Q: How does a nanobody grip a surface that combines greasy strands, an acidic loop and a glycine-rich tail? That is the problem posed by this site on bacterial molybdopterin converting factor, subunit 1.

The target sequence is: MKIEIRLFATFREGRFKKEVWDLPEGTKVIDVLNRLGIKPEEIAILLVNGLDAEPDRVLKDGDYISLFPPVGGG

The starting nanobody is: QWQLVESGGGLVQAGGSLRLSCTASGFPVSSVRMGWYRQTAGNEREWVAFILPDYGTYYADSVKGRFTISRDNAKNTVYLQMNSLKPEDTAVYYCAAHDKAAKRISWGQGTPVTVSS

This is the structural model for those sequences.
């Protein structure tokens, strides 16, 4: 299945802005995060198809993931 | 109990500007992630912009540099300033508030925006 991955802000550094990955059926968001080297606690906003999702979400063909780090100290 | 009311939509020519407003009740807009989504007929809602409690902002690539999200805490209102509008920006625009405890998004009724060529 084909999954698009969109990275924002500092997540782009040393990686990419947008890529399409060909992944096995049944792959979860957390599996993508592990491959990216991004821990769930480093993510401020995690979206699948523009809507909030949890790392245990099973992905479907054509899904897109958007990952946003914290932008400020709070 | 969370309520969102959008306003400011309308018809505008390409290259023009609109400012959308979203007034919230039941919660402070400063305490949650607020956002704007848009939807065209036959499609799912797509994310446009977020504003976080610490004033961090994010934009979809298709609107970055043209749209600005902002917040007025005293009026409990979030704005979307839309400049250099294109016909592709034609959609119903929805205000959204992320209720993290309930794991859901509270939506407004939507405000239609039409950009004519």
């Amino acid at each position: 299945m084909k999954i698009e991955i969109r990275l924002f802000a500092t997540f782009r550094e040393g990686r990419f802005k947008k890529e399409v990955w060909d992944l096995p059926e049944g792959t979860k968001v957390i599996d993508v995060l592990n491959r990216l080297g991004i821990k769930p606690e480093e993510i401020a906003i995690l979206l699948v198809n523009g809507l909030d999702a949890e790392p245990d979400r099973v992905l479907k063909d054509g899904d897109y993931i958007s990952l946003f780090p914290p932008v400020g100290g709070g | 109990q969370w309520q969102l009311v959008e306003s400011g939509g309308g018809l505008v020519q390409a290259g023009g500007s609109l400012r959308l407003s979203c007034t919230a009740s039941g919660f402070p807009v400063s305490s949650v992630r607020m956002g704007w989504y848009r939807q065209t007929a036959g499609n799912e809602r797509e994310w446009v912009a977020f504003i976080l409690p610490d004033y961090g902002t994010y934009y979809a690539d298709s609107v970055k540099g043209r749209f600005t999200i902002s917040r007025d805490n005293a009026k409990n209102t979030v704005y979307l300033q839309m400049n250099s509008l294109k016909p592709e920006d034609t959609a119903v625009y929805y205000c959204a508030a992320h209720d993290k405890a309930a794991k859901r998004i509270s939506w407004g009724q939507g405000t239609p925006v039409t950009v004519s060529s």

A: It has to cover nonpolar surface while compensating any polar groups that lose their water. All structures and binding effects here are computed, and only experiments could confirm them. Numbering runs sequentially along each chain, with no antibody scheme. Each variant is compared with the parent sequence, meaning the best design so far.

Q: How does Y58E, in the binder's CDR2, change binding?

A: The starting design has no reliable pose, so the partners of Y58 are unknown. The mutation erodes predicted binding, and the pose stays uncertain. Replacing a broad aromatic ring with a charged carboxylate may remove useful packing surface.

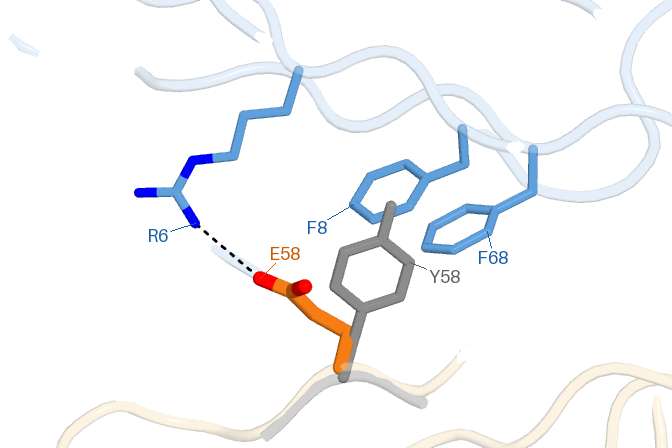
Y58E is shown near target R6, F8 and F68, with the old binder laid onto the new pose, the old side chain gray, the new one orange and target residues blue. These views use one predicted model apiece and draw its polar contacts as dashes; the text follows the consensus of the predictions, so the two can differ.

Q: Does F50V, also in CDR2, cost us anything?

A: Binder F50 likewise has no assignable contacts. Yes, predicted binding drops, and no clear pose emerges. Valine is still hydrophobic, so the missing property may be the ring's reach or shape.

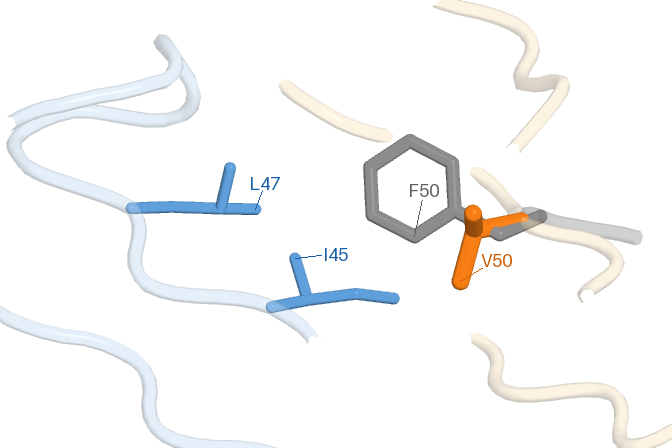
F50V is shown with target I45 and L47.

Q: Compared with the parent sequence, does Y58I improve binding?

A: No, modelled binding declines. The isoleucine cannot be placed with confidence, but the result suggests that hydrophobicity alone does not replace what tyrosine offers.

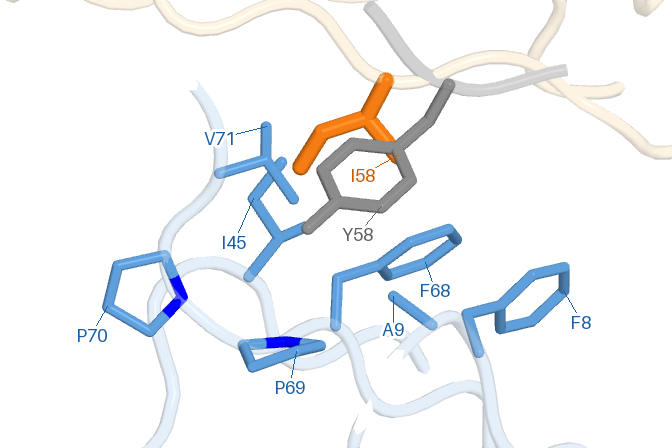
Y58I is shown with target residues including F8, F68 and V71.

Q: What does the CDR2 pair D54N/Y58P do to binding?

A: It weakens predicted binding, and the pose remains unresolved. Asparagine removes a charge, while proline removes an aromatic ring and constrains the backbone. This variant cannot separate their effects.

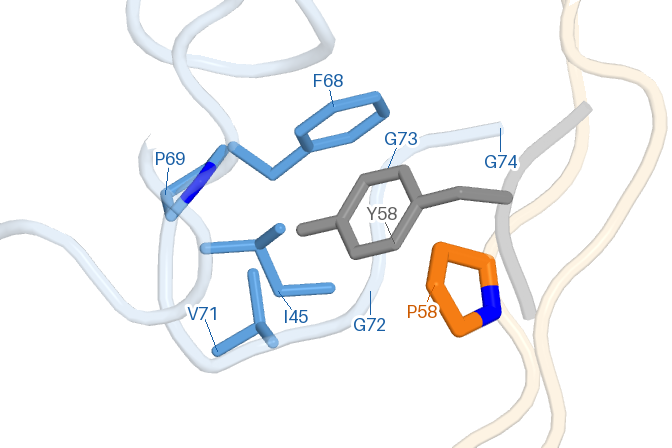
Y58P is shown with target residues including F68, P69 and V71.

Q: Is there a price for R33Y, in CDR1?

A: No, binding is predicted to hold about level, and the parent sequence stays. Neither residue has dependable contacts that would explain why such different side chains fare alike.

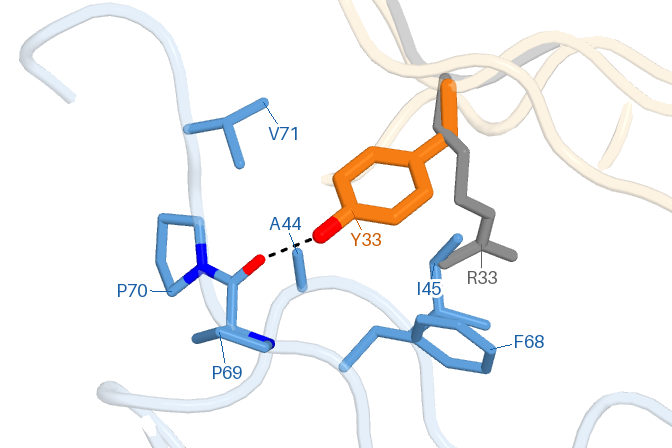
R33Y is shown near target A44, I45 and F68, with the old binder laid onto the new pose.

Q: Does Y58W bind better than the parent sequence?

A: No, computed binding is on a par, so tyrosine stays. The tryptophan does have a defined position, resting against target F8, A9, F68, P69 and V71. That nonpolar patch plausibly suits a large aromatic ring, which fits the poorer showing of glutamate and isoleucine.

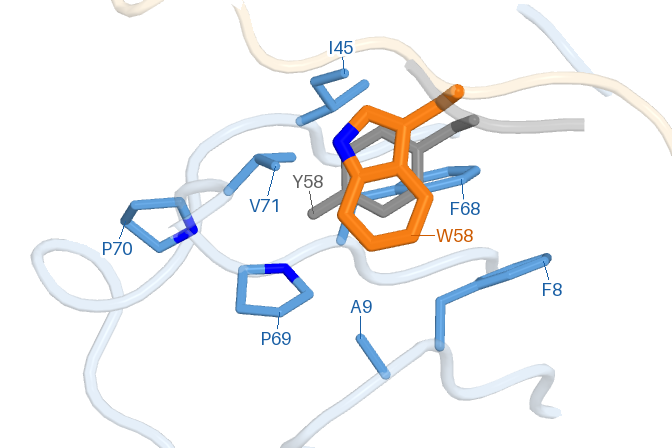
Y58W is shown with target residues including F8, A9, F68, P69 and V71.

Q: Briefly, how does Y58R affect binding?

A: It lowers predicted binding and gives no trustworthy pose. Arginine is long and has a flat tip, but its charge probably makes it a poor substitute for an aromatic ring.

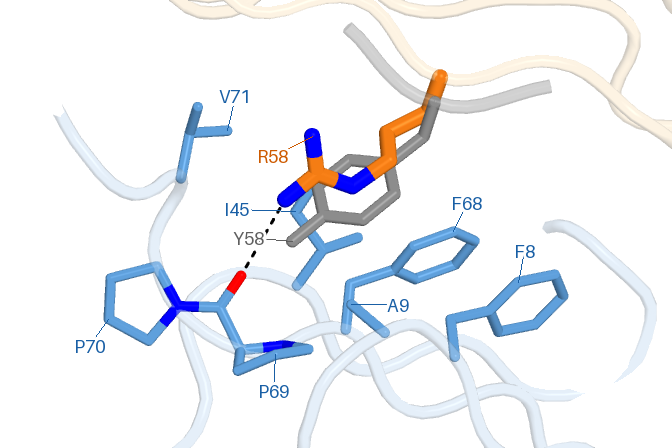
Y58R is shown with target residues including F8, F68 and P69.

Q: Do we give anything up with F50K?

A: Yes, some binding is lost in the model. There are no reliable contacts to interpret, although both lysine and valine falling short suggests a preference for a large nonpolar side chain here.

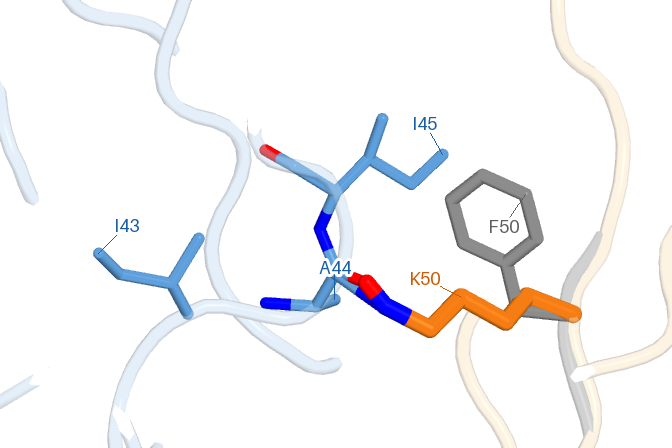
F50K is shown near target I43, A44 and I45, with the old binder laid onto the new pose.

Q: Is Y58I/H98Y, which spans CDR2 and CDR3, an improvement?

A: The partners of both original residues are unknown. No, predicted binding is about equal, and neither mutation is kept. Binder I58 touches target F68, and binder Y98 lies against target D52. Since Y58I alone ranks worse, H98Y appears to offset that loss.

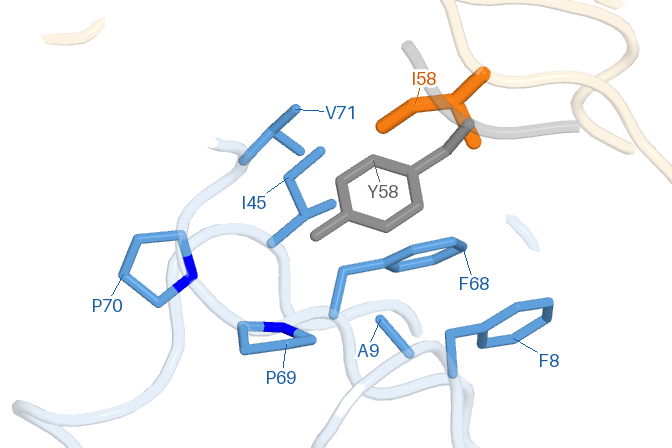
Y58I, from the paired variant, is shown with target residues including F8, I45 and F68.

Q: How does F50M/D54N change things?

A: It erodes modelled binding, with no settled pose. Flexible methionine may be an imperfect replacement for the phenylalanine ring, but neither mutation can be blamed alone.

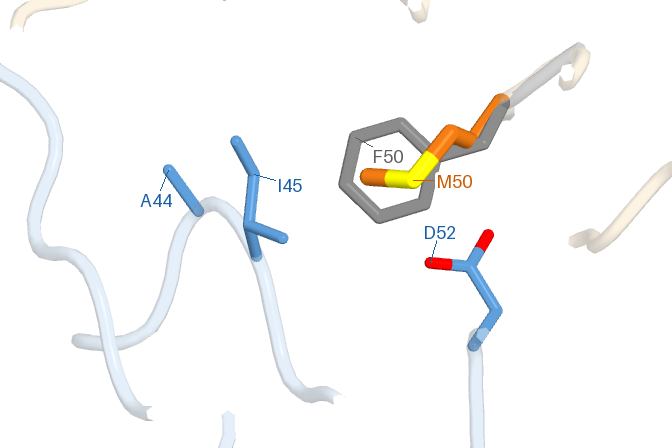
F50M is shown near target A44, I45 and D52, with the old binder laid onto the new pose.

Q: Does I105T, in CDR3, cost any binding?

A: What binder I105 touches is unknown. No, predicted binding gains greatly, and this variant becomes the parent sequence. The pose is now defined, with binder T105 hydrogen bonding to target D52. Threonine keeps isoleucine's branching but is smaller and carries a hydroxyl, which probably makes it a better neighbor for a carboxylate.

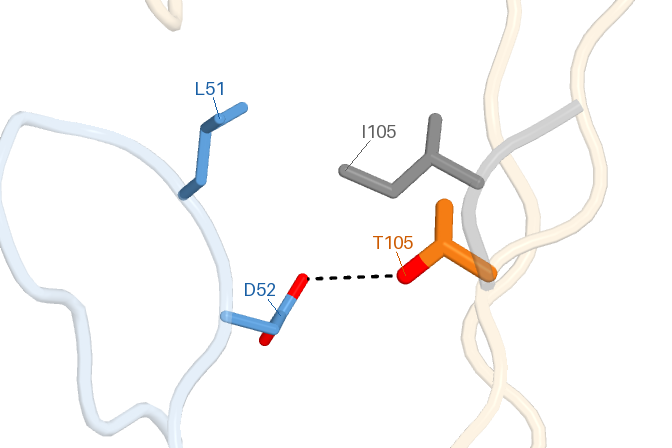
I105T is shown with target L51 and D52.

Q: With T105 carried forward, does G56A/T57S in CDR2 improve binding?

A: Both original residues only graze target V71. No, predicted binding declines sharply. Binder A56 rests on V71, while S57 has no lasting target contact.

The interface also shifts elsewhere. Binder Y37 gains packing against target G50, and binder D61 forms a salt bridge with target R12. However, binder W47, L52 and K103 lose their packing against target L47, I45 and E54, respectively. The pair may alter how the loop seats the binder, though the share of each mutation is unclear.

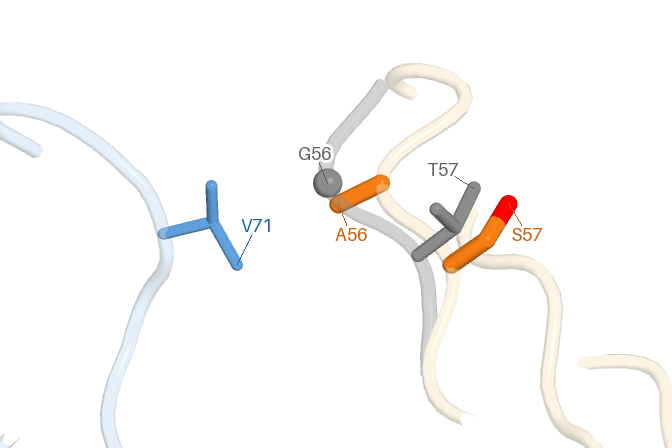
G56A/T57S is shown with target V71.

Q: What is the effect of G56V alone?

A: The binder's glycine just brushes target V71. The mutation leaves expected binding about as it is and is not kept. Binder V56 now packs against V71, while binder Y58 trades its packing there for a hydrogen bond to the V71 backbone. Binder K100 also gains a hydrogen bond to the backbone of target I43. There seems to be room for a side chain at position 56, which casts suspicion on T57S, or on the combination, in the previous variant.

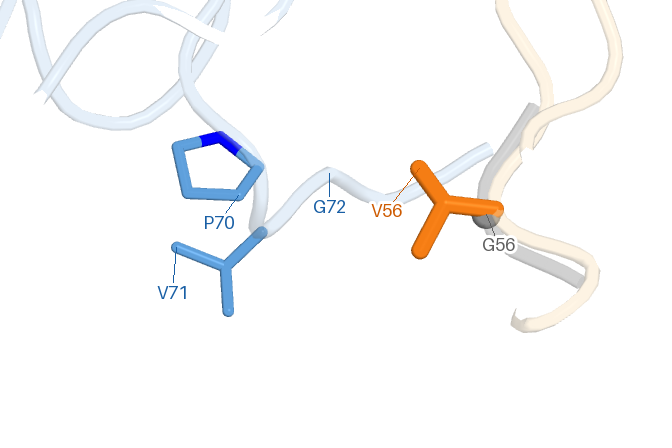
G56V is shown with target P70, V71 and G72.

Q: Does L52Y, in CDR2, carry a penalty?

A: Binder L52 sits against target A44 and I45. Yes, the predicted loss is large. Tyrosine touches the same residues, so the contacts do not explain it. Its longer, rigid, polar-tipped side chain may fit this spot less well.

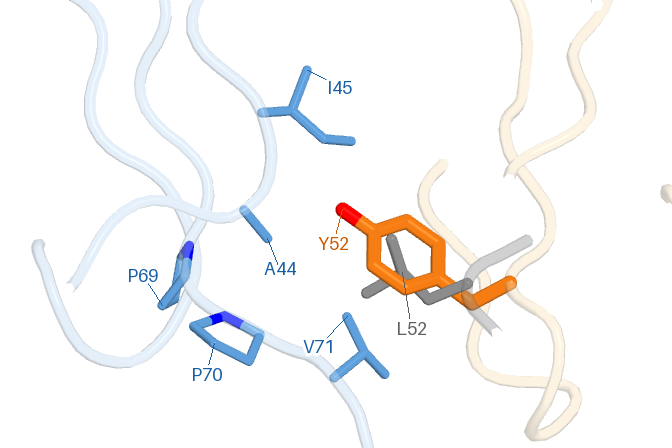
L52Y is shown with target residues including A44, I45 and P70.

Q: Does Y58P by itself improve on the parent sequence?

A: Here binder Y58 packs against target A9, F68 and V71 and hydrogen bonds to the backbone of target P69. No, computed binding falls steeply, and the pose becomes unreliable. Proline offers neither the aromatic face nor the hydroxyl, and it may also distort the binder's backbone.

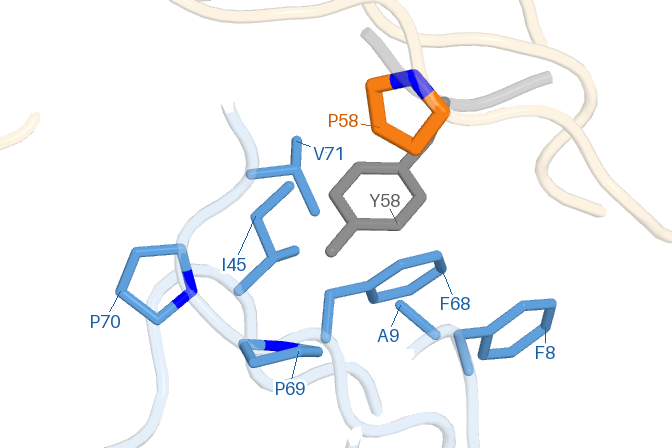
Y58P is shown with target residues including A9, F68, P69 and V71.

Q: How does D54N/H98Y change binding?

A: Binder D54 makes only glancing contact with target V71, G72 and G73, and binder H98 leans on target D52. The pair boosts predicted binding greatly and joins I105T in the parent sequence.

Binder N54 hydrogen bonds to the backbone of target V71. Binder Y98 keeps the packing against target D52 and adds a hydrogen bond to target E54. Asparagine can donate a hydrogen bond where charged aspartate cannot, and tyrosine reaches farther than histidine, so both may contribute. Neither appears alone on this background, so the credit stays with the pair. In the earlier pairs containing D54N, changes at binder positions 50 or 58 may have masked any benefit.

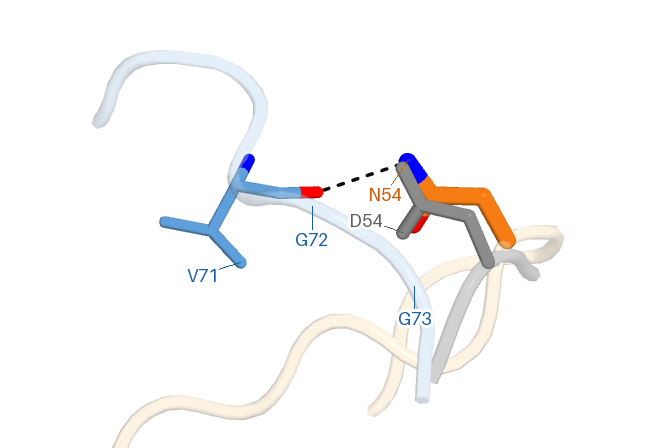
D54N is shown with target V71, G72 and G73.

Q: Does Y98R cost us anything?

A: Binder Y98 lies against target D52 and hydrogen bonds to target E54. No, modelled binding gains, and the mutation is kept. R98 preserves the D52 packing and forms a salt bridge with E54, while binder K100 picks up a hydrogen bond to the backbone of target I43. A long, positive side chain probably complements this acidic loop better than a neutral hydroxyl does.

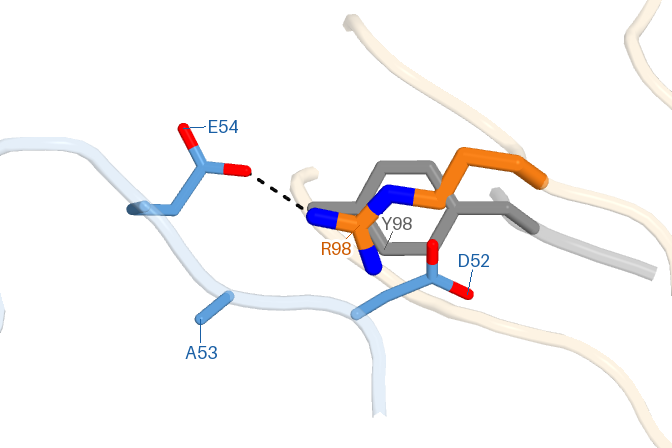
Y98R is shown with target D52, A53 and E54.

Q: Which design ranks best overall?

A: The one carrying D54N/H98R/I105T relative to the start. Its predicted binding is far better, and its interface is modelled with confidence.

Its sequence is: QWQLVESGGGLVQAGGSLRLSCTASGFPVSSVRMGWYRQTAGNEREWVAFILPNYGTYYADSVKGRFTISRDNAKNTVYLQMNSLKPEDTAVYYCAARDKAAKRTSWGQGTPVTVSS

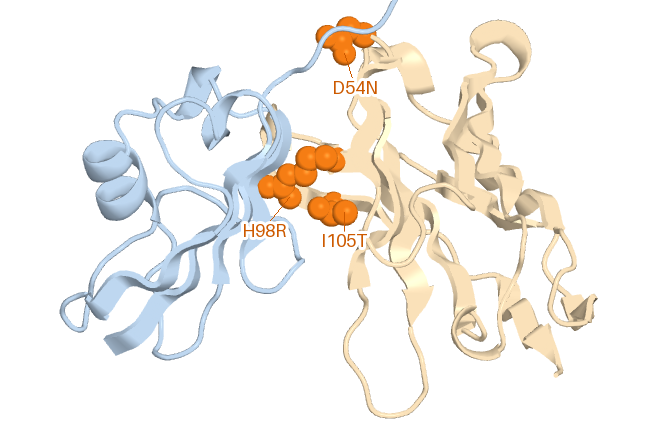
The whole final complex is shown with the target pale blue, the binder pale orange and the side chains that differ from the start as orange spheres.

Q: What does this target want from a binder?

A: The predictions favor a well-fitted nonpolar core. Binder Y58 covers target F8, A9, F68 and V71 and hydrogen bonds to the P69 backbone. A large aromatic suits that position, with tryptophan comparable in the starting background. Binder F50 covers target I45 and L47, and binder L52 meets target A44, I45 and P70. In the binder's framework, W47 rests on target F8, L47 and F68, W107 meets target L51, and Y37 hydrogen bonds to the backbone of target G50, although no variant tests these positions.

Beside the target's acidic D52 and E54, the predictions favor hydrogen bond donors and positive charge: threonine at binder position 105 and arginine at 98. Binder R33 also forms a salt bridge with target D52, though tyrosine does about as well in the starting background. At the target's tail, the favored design engages the backbone, with the neutral amide of binder N54 bonding to V71 and its main chain to G73.

The predictions argue against charged, aliphatic or proline replacements at binder position 58, giving up the ring at 50, tyrosine at 52, isoleucine at 105 and the G56A/T57S pair. They favor keeping the core's shape while giving the target's surrounding carboxylates and backbone suitable polar partners.